# Shaping a minibinder for a glutathione S-transferase

Our target is a glutathione S-transferase from Acuticoccus, possibly a single domain of the full protein. The site joins a partly hydrophobic helix, several loops and a proline-rich tail, with arginines scattered among them.

Here is the target sequence: MGAPMITVLGRATSANVQRVMWTIAELGIEYKRVDVGGAFGGNDTPEYLAKNPHGLVPTIETDDGRVMWESAAIVRWLALHDPERRLWPTSGQEELSADMWAEWAARYIENPLLQMFIALVRTRTADRDWGKIREIGSRIHKGLAAAEPFLAERPFLAGDRLSIADINFGLLLYRYYEMEIERPDLPAVAAYYQRLTERPAYAEHVMIDFSFARPPE

We begin with this 93-residue minibinder: NEVFAYLDDVVDDDELGLDELIAQVASFVRLHEEDQRRGKPRPWLTPRIGRSLRGLLRDLRAAAARFEAAGDHGASSAEARREARRLMRKHSR

Structure prediction before any mutation:
């Protein structure tokens, strides 16, 4: 199959862009990324809004004229259209498992982690509410604890292979482990994160410094 | 400018709303007012930038009030973000 080149419109520092870039790299898809959004701007022009009416990143374009937005939808579409099914399992049970865990990650991990990122990273040191931070941390821990027994028994969230579940969950662990927060002992989750950091695609596209998000002090 | 560059990242984050942008701008305005009282402005938050942020805060709050007054038929999240970007450009000049 001749894979069309994908243009990714979005700054590398956006977590949602990182989700798409990690997927593209795992699937071996030819791509070009263009800086758009944040300090780069370019996402509120009439031309951009004709592609993505929300004016957000990422937006992808294929060389055969398709335009897509919503990073989770992009990930799912790319995984489903990979002829080798590298991120989308071929059995019905494994497929359901991957999709369930991908949804779980968005609901139970990503949401409280965003709240933590705001409360800690995007808040000036003097303004931080440590009671709130501890409460959010407790929510994150409760969510991660649900994954611990499964990751004690298998190398990836939905089974023996990397899948869209890991794209959506594992993406979040870089920021989780890099933020200065108390982290209860979850050895299987920690070992899982270590396995992800050893993947070239994860190291290159997900493990990106987030100091841009810190306000001036 | 460093503050406006930072605020562009806040506006572009689709998981943050107009209320969070307002909170961020308000925090810098409070910091500017503290610097004025001390007579010791930090280099990245000059009195000129502080005045711009005060104007931006006023305009963002007015926009938020207009969207809320429109109720269920008011501006979508995308419209609020476009207006916030417009106000940011107005005050960053």
């Amino acid at each position: 199959m001749g894979a069309p080149m994908i243009t990714v419109l979005g700054r590398a520092t956006s977590a949602n862009v990182q989700r798409v870039m990690w997927t593209i790299a795992e699937l071996g898809i030819e791509y070009k990324r263009v800086d758009v959004g944040g300090a780069f701007g370019g996402n509120d022009t009439p031309e951009y809004l004709a592609k993505n009416p929300h004016g957000l990143v990422p937006t992808i374009e294929t060389d055969d004229g398709r335009v897509m937005w919503e990073s989770a939808a992009i990930v799912r579409w790319l995984a489903l259209h990979d002829p080798e099914r590298r991120l989308w399992p071929t059995s019905g049970q494994e497929e359901l498992s991957a999709d369930m865990w991908a949804e779980w990650a968005a609901r139970y991990i990503e949401n409280p982690l965003l709240q933590m990122f705001i409360a800690l990273v995007r808040t000036r040191t003097a303004d931080r509410d440590w009671g709130k931070i501890r409460e959010i941390g407790s929510r994150i821990h409760k969510g991660l604890a649900a994954a611990e027994p499964f990751l004690a028994e298998r190398p990836f969230l939905a089974g023996d292979r990397l899948s869209i579940a890991d794209i959506n969950f594992g993406l979040l662990l870089y920021r989780y482990y890099e933020m200065e927060i108390e982290r209860p002992d979850l050895p299987a989750v920690a070992a899982y994160y270590q396995r992800l950091t050893e993947r070239p695609a994860y190291a290159e596209h997900v493990m990106i410094d987030f100091s841009f998000a810190r306000p001036p002090e | 400018n460093e503050v406006f560059a930072y605020l562009d990242d806040v506006v572009d984050d689709d998981e943050l709303g107009l209320d969070e942008l307002i909170a961020q701008v308000a925090s810098f305005v409070r910091l500017h007012e503290e610097d004025q009282r001390r007579g010791k402005p930090r280099p990245w938050l000059t009195p000129r930038i502080g005045r711009s942020l005060r104007g931006l805060l006023r305009d963002l709050r007015a926009a938020a009030a207009r969207f809320e007054a429109a109720g269920d038929h008011g501006a979508s999240s995308a419209e609020a973000r476009r207006e916030a970007r417009r106000l940011m450009r107005k005050h960053s000049r």

All the structures and binding outcomes we discuss are computed, and none has been measured. Each variant is built on the running best and compared with it. Mutations are always in the binder, and residues belong to the binder unless I assign them to the target.

## The first helix and its neighbors

Let's start with p.Tyr6Trp + p.Val10Phe, both in helix 1. Tyr6 lies along the target's tail, Ala213 to Pro216, and hydrogen-bonds to the backbone of target Arg122, a residue Val10 only grazes. The variant ranks about the same, so we keep the starting design. Trp6 adds hydrogen bonds to the tail's backbone and both rings meet target Arg122, but Leu16 and Gln24 lose that arginine, perhaps cancelling the benefit.

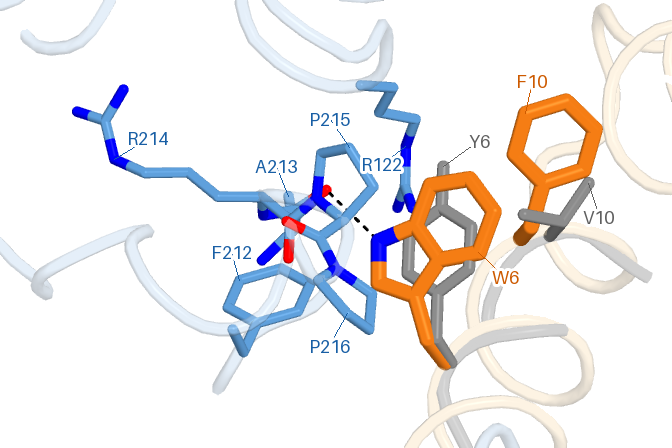
Here is p.Tyr6Trp + p.Val10Phe by target Arg122 and Phe212 to Pro216, with old side chains gray, new ones orange and target residues blue. Only one of the repeated predictions is pictured each time, with dashes for its possible hydrogen bonds; the discussion ignores those that don't recur across predictions.

Next comes p.Val10Phe + p.Glu15Tyr. Val10 again skims target Arg122, while Glu15, in the following loop, touches target Leu114 near the like charge of target Glu110. The pair is predicted to strengthen binding and becomes the running best. Phe10 rests against target Ile118 and Arg122, Tyr15 has no lasting partner, and Asp13 takes over from Asp12 in pairing with target Arg11. Added packing, relieved repulsion or both could be responsible.

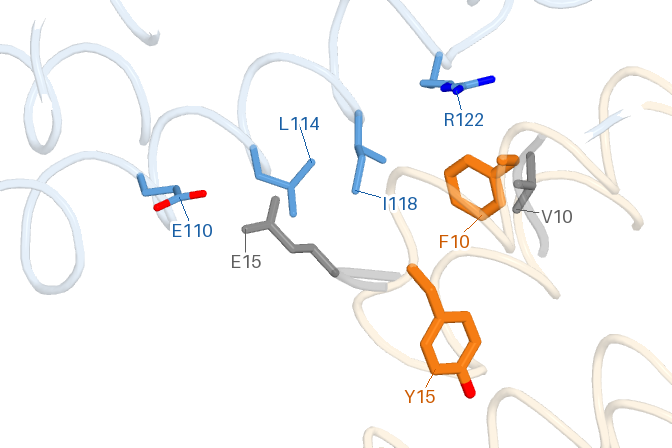
We see p.Val10Phe + p.Glu15Tyr with target Glu110, Leu114, Ile118 and Arg122.

Now take p.Glu2Asp + p.Arg30Glu + p.Arg81Lys. Glu2 touches target Pro216, Arg30 in helix 2 forms a salt bridge with target Asp127, and Arg81 in helix 4 leans on target Leu56. The result is a predicted loss. All these contacts fade or vanish. Facing an aspartate with another acid is a plausible cause, although the shorter side chains at 2 and 81 may contribute.

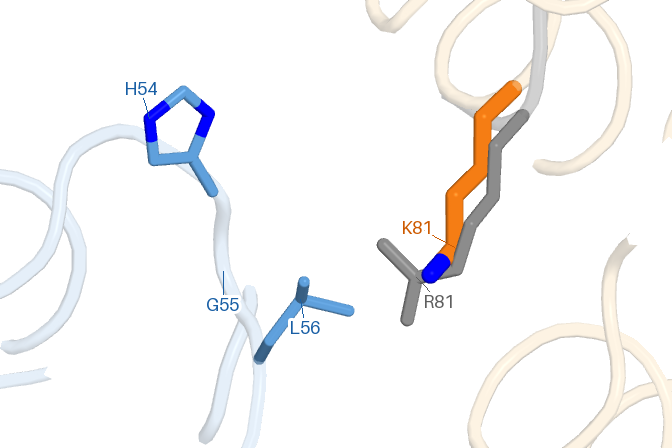
The p.Arg81Lys mutation appears beside target His54, Gly55 and Leu56.

With p.Asp14Tyr + p.Arg81Met, we revisit the contact with target Leu56 and replace a loop aspartate that bridges to target Arg122 while lying against target Leu114, Phe117 and Ile118. This ranks worse. Neither newcomer keeps a steady contact, and the binder sits differently, suggesting that one or both old residues help position it.

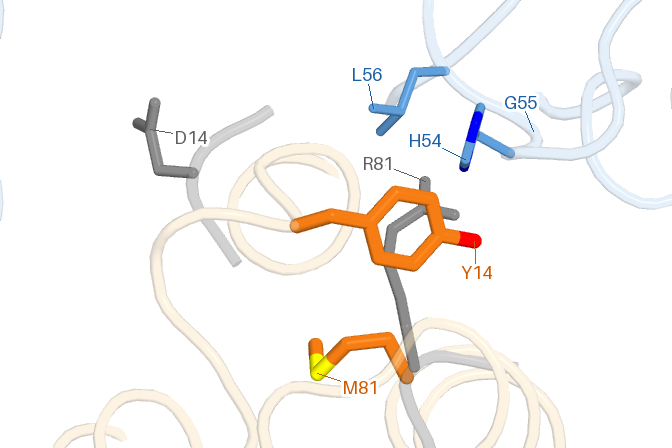
Here p.Asp14Tyr + p.Arg81Met appears with target His54 to Leu56, the old binder laid onto the new pose.

Consider p.Tyr6Trp + p.Asp8Leu + p.Ala78Phe. Tyr6 sits between the target's Arg122 and tail, Asp8 brushes target Gly38, and Ala78 in helix 4 just reaches target His54. We get a predicted gain and carry all three forward. Trp6 hydrogen-bonds to the backbone of target Ala213 and Arg214, Leu8 covers target Gly38, and Phe78 meets target Pro53 and His54. Larger side chains probably fill loose spots, but we can't single out tryptophan, which also featured in the earlier tie.

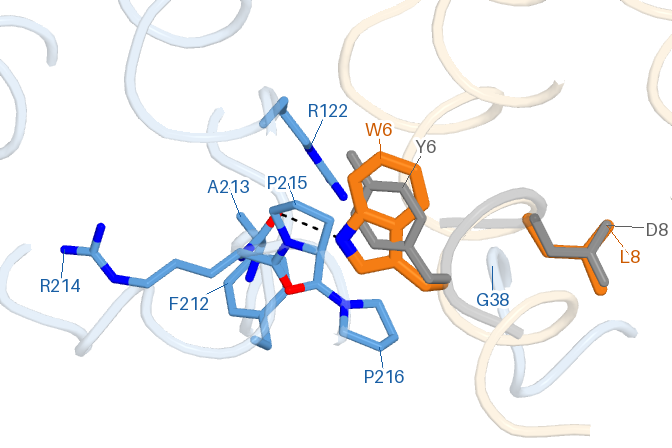
We see p.Tyr6Trp + p.Asp8Leu with target Gly38, Arg122 and Phe212 to Pro216.

## The loops and flanking helices

In p.Leu16Phe + p.Arg37Lys + p.Trp44Tyr, two loop contacts change: Leu16 nestles among target Leu114, Gln115 and Ile118, and Trp44 lies on target Pro216 and Glu217. Arg37 has no regular partner. Binding is predicted to weaken. Tyr44 retains the tail contacts and Lys37 stays free, but Phe16 loses leucine's place and the bridge from Asp13 to target Arg11 breaks. The ring may fit this patch poorly.

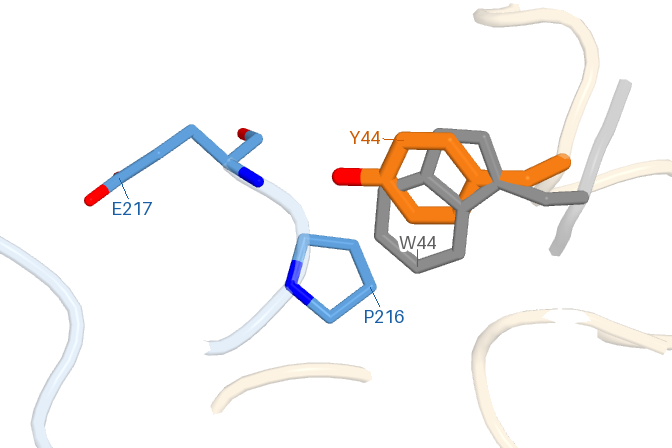
The p.Trp44Tyr mutation sits beside target Pro216 and Glu217.

What about p.His32Phe + p.Ala80Arg + p.Ser92Met, at positions in helices 2 and 4 that don't consistently reach the target? Predicted binding is essentially unchanged, and the running best stays. The replacements find no partners either, which likely explains the tie, although Phe78 slips off target Pro53.

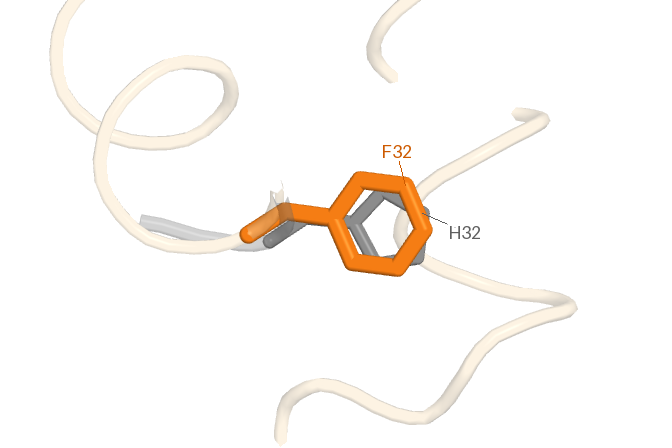
Here is p.His32Phe, with no target residue near enough to draw.

We turn to p.Glu20Asp + p.Gln24Met + p.Phe28Leu + p.Arg85Lys. In helix 2, Glu20 is unengaged, Gln24 skims target Ile118, Arg122 and Thr123, and Phe28 touches target Pro216. In helix 4, Arg85 hydrogen-bonds to the backbone of target Gly55. This set ranks better and becomes the running best. Lys85 forms a salt bridge with target Asp44 and Asp20 meets target Ile118, while Met24 makes scant contact and Leu28 has none that lasts. The bridge is an attractive explanation, though this variant doesn't isolate it.

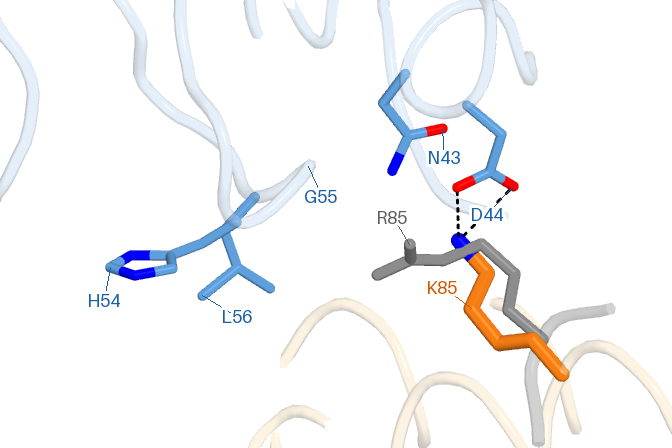
We see p.Arg85Lys with target Asn43, Asp44 and His54 to Leu56.

## Around the target's arginines

Back in helix 1, we have p.Trp6Met + p.Asp12Tyr. Trp6 spans the target's Arg122 and tail, and Asp12 hydrogen-bonds to target Asn43 and the backbone of target Gly38. The predicted loss is large. Met6 reaches only target Pro215, and Tyr12 merely rests on target Asn43. Both positions give up their hydrogen bonds, and losing the broad indole surface probably adds to the cost.

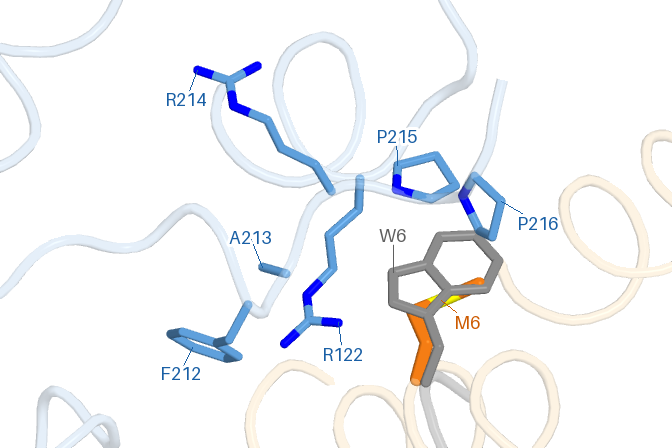
The p.Trp6Met mutation appears with target Arg122 and Phe212 to Pro216.

Next is p.Asp13Asn + p.Asp14Glu + p.Asp20Asn. Asp13 pairs with target Arg11, Asp14 pairs with target Arg122, and Asp20 touches target Ile118. The variant ranks worse. Glu14 keeps its bridge and adds one to target Arg175, but Asn13 trades its salt bridge for a hydrogen bond and Asn20 nearly loses contact. Neutralizing those aspartates may outweigh whatever glutamate adds.

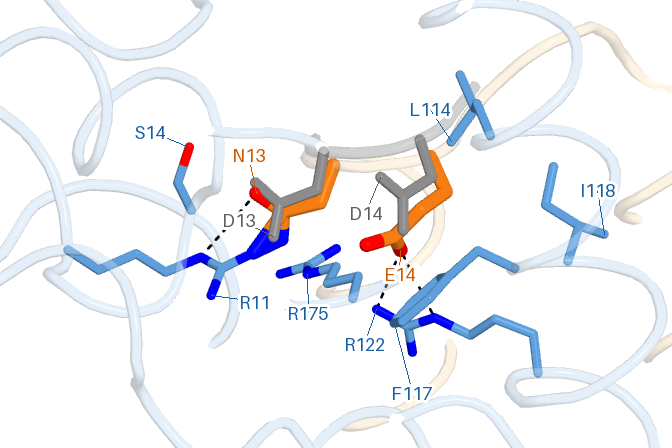
Here p.Asp13Asn + p.Asp14Glu sits among target Arg11, Leu114, Arg122 and Arg175.

The same pairings with target Arg11 and Arg122 are involved in p.Asp13Glu + p.Asp14Thr. This is predicted to weaken binding greatly. Glu13 switches to target Arg122 and Arg175, while Thr14 only grazes target Asn16 and Leu114. New salt bridges apparently can't stand in for the original arrangement of charges.

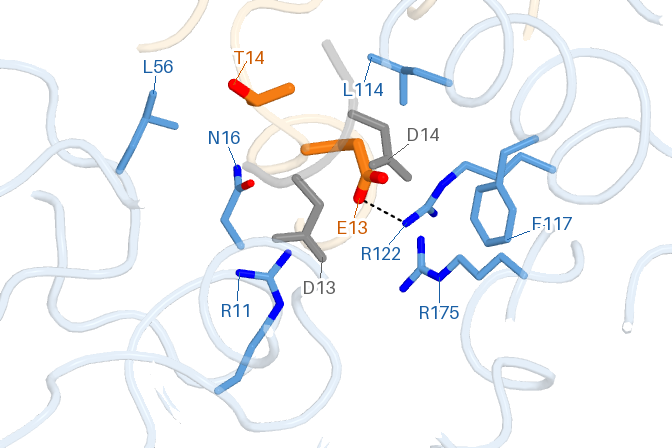
We see p.Asp13Glu + p.Asp14Thr with target Arg11, Asn16, Leu114, Arg122 and Arg175.

Now look at the nonpolar neighbors, in p.Phe10Val + p.Leu16Pro. Phe10 covers target Ile118 and Arg122, and Leu16 touches target Leu114, Gln115 and Ile118. We see a predicted loss. Val10 keeps only target Arg122 and Pro16 only target Ile118, so thinner coverage of this helix is the likely reason. Proline may also constrain the loop.

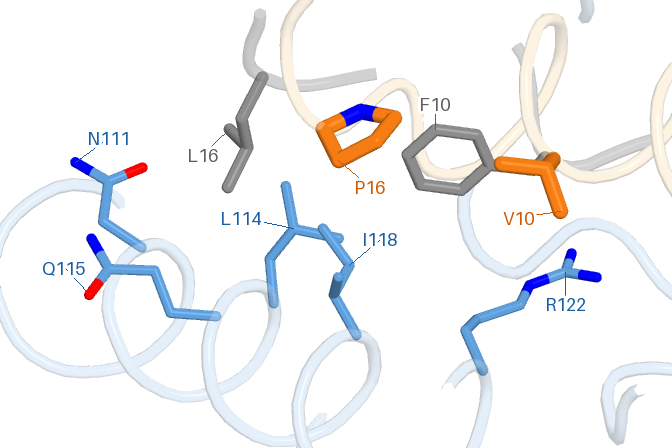
Here p.Phe10Val + p.Leu16Pro faces target Leu114, Gln115, Ile118 and Arg122.

## From the target's loops to its tail

In p.Leu8Ile + p.Arg82Met, we change a leucine lying on target Gly38 and a helix 4 arginine that hydrogen-bonds to the backbone of target Pro53. The ranking hardly moves, and neither mutation is kept. Ile8 preserves its contact, while Met82 just brushes target His54 and Leu56, suggesting that the lost hydrogen bond matters little.

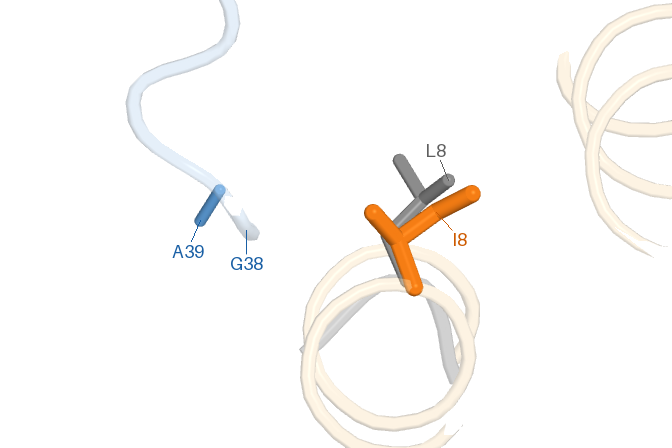
The p.Leu8Ile mutation lies beside target Gly38 and Ala39.

Take p.Glu2Arg + p.Phe10Val + p.Asp13Glu. Glu2 touches target Pro216, Phe10 meets target Ile118 and Arg122, and Asp13 bridges to target Arg11 beside target Ser14. This combination ranks worse. Arg2 keeps the proline contact and Glu13 bridges to both arginines, but Glu13 leaves the serine and Val10 misses the isoleucine. Lost packing may count for more than the extra charge pairing.

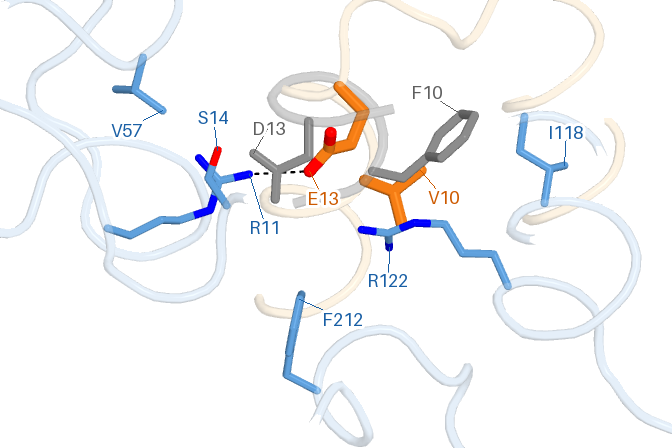
We see p.Phe10Val + p.Asp13Glu with target Arg11, Ser14, Ile118 and Arg122.

Then we have p.Asp9Leu + p.Trp44Met. Asp9 in helix 1 holds target Arg11 through a salt bridge and a backbone hydrogen bond, and also bonds to the backbone of target Ala39. Trp44 covers target Pro216 and Glu217, hydrogen-bonding to the latter's backbone. A large predicted loss follows. Leu9 touches target Arg11 and Phe212, and Met44 retains only target Pro216. Nonpolar contact seems a poor substitute for those polar bonds.

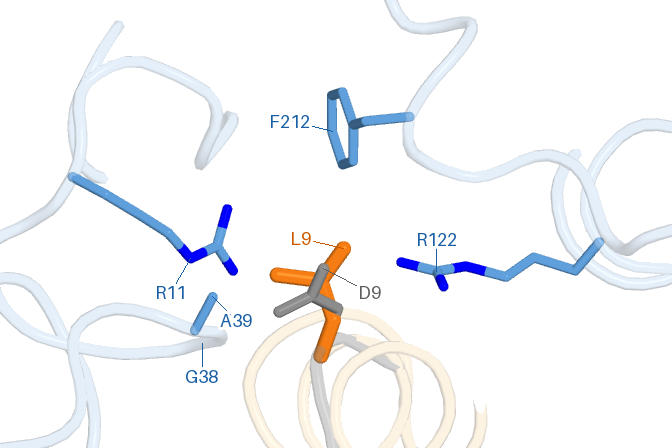
Here is p.Asp9Leu among target Arg11, Ala39 and Phe212.

With p.Asp13Arg + p.Leu16Val, we alter a partner of target Arg11 and the leucine against target Leu114, Gln115 and Ile118. The pair is predicted to weaken binding. Arg13 hydrogen-bonds to target Thr13 and touches target Phe212, but brings positive charge close to target Arg11 and Arg122. Val16 loses target Gln115. Repulsion and reduced packing could both contribute.

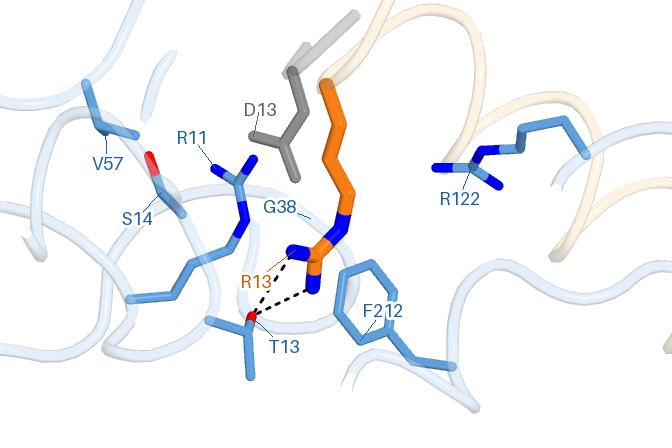
The p.Asp13Arg mutation appears with target Arg11, Thr13, Arg122 and Phe212.

Consider p.Asp9Leu + p.Phe10Asn + p.Asp20Met. Asp9 links target Arg11 and Ala39, Phe10 lies on target Ile118 and Arg122, and Asp20 touches that same isoleucine. The variant ranks far worse. Leu9 again lacks the polar bonds, Asn10 hydrogen-bonds to target Arg122 but leaves the isoleucine, and Met20 scarcely reaches it. Both Leu9 variants fare very poorly, which points toward Asp9, although it is never changed alone.

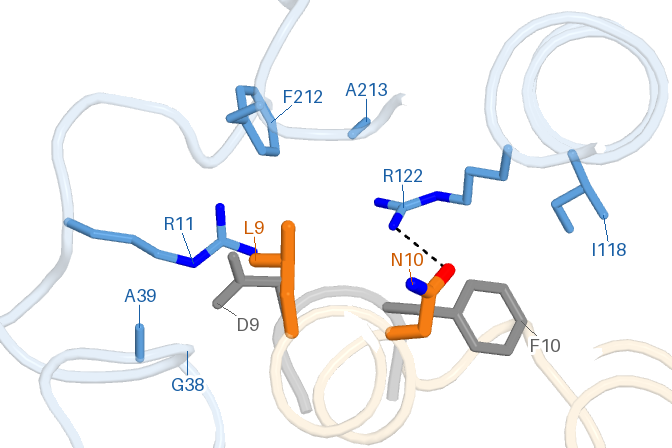
We see p.Asp9Leu + p.Phe10Asn with target Arg11, Ala39, Ile118 and Arg122.

Now take p.Asp14Phe + p.Lys85Asn. Asp14 touches target Leu114 and pairs with target Arg122, while Lys85 pairs with target Asp44. Binding is predicted to weaken sharply. Phe14 settles against target Leu114 and Phe117, and Asn85 only skims its partner. The aromatic contact apparently can't repay the lost salt bridges.

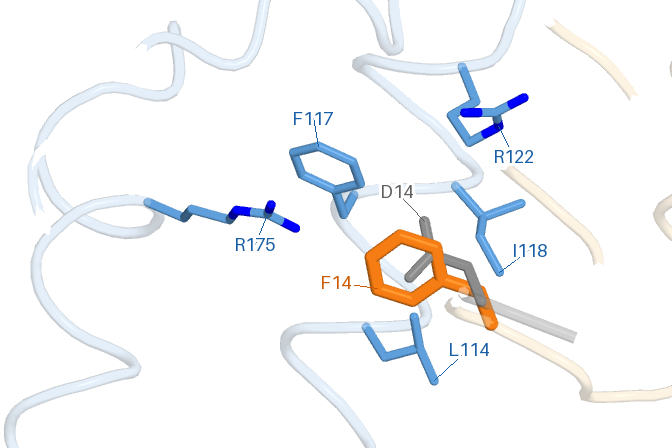
Here p.Asp14Phe sits by target Leu114, Phe117 and Arg122.

## The interface as a whole

The overall best design carries p.Tyr6Trp + p.Asp8Leu + p.Val10Phe + p.Glu15Tyr + p.Glu20Asp + p.Gln24Met + p.Phe28Leu + p.Ala78Phe + p.Arg85Lys. It ranks far better than the start, and its interface is predicted with confidence.

Here is its sequence: NEVFAWLLDFVDDDYLGLDDLIAMVASLVRLHEEDQRRGKPRPWLTPRIGRSLRGLLRDLRAAAARFEAAGDHGASSFEARREAKRLMRKHSR

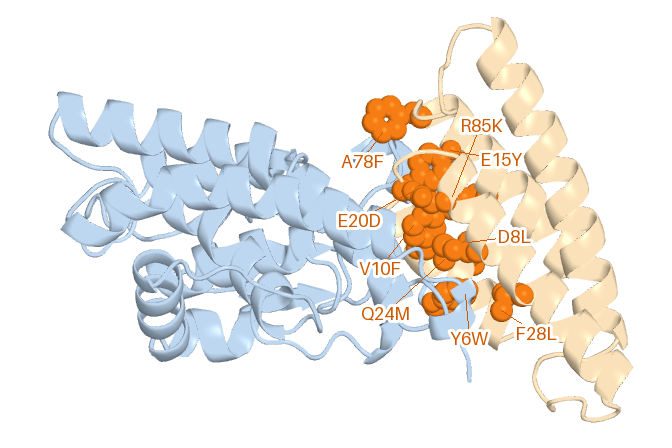
The whole complex shows the target in pale blue and the binder in pale orange, with side chains that differ from the start as orange spheres.

So what does this target want? Because the mutations come in groups, our reading of each position is an inference. The predictions favor short acids in particular places: Asp9 and Asp13 at target Arg11, Asp14 at target Arg122, and Asp12 at target Gly38 and Asn43. Around them, they favor Phe10 and Leu16 against the target's Ile118 helix, and broad aromatics that donate hydrogen bonds, Trp6 and Trp44, along its tail.

At the edges, they favor positive charges, with Arg30 facing target Asp127 and Lys85 facing target Asp44, and hydrophobic side chains at 8 and 78 against target Gly38 and His54. They disfavor neutralizing or reversing the central acids, placing like charges together, shrinking the aromatics at 6, 10 and 44, and reshaping Leu16, even when the replacement finds new contacts of its own.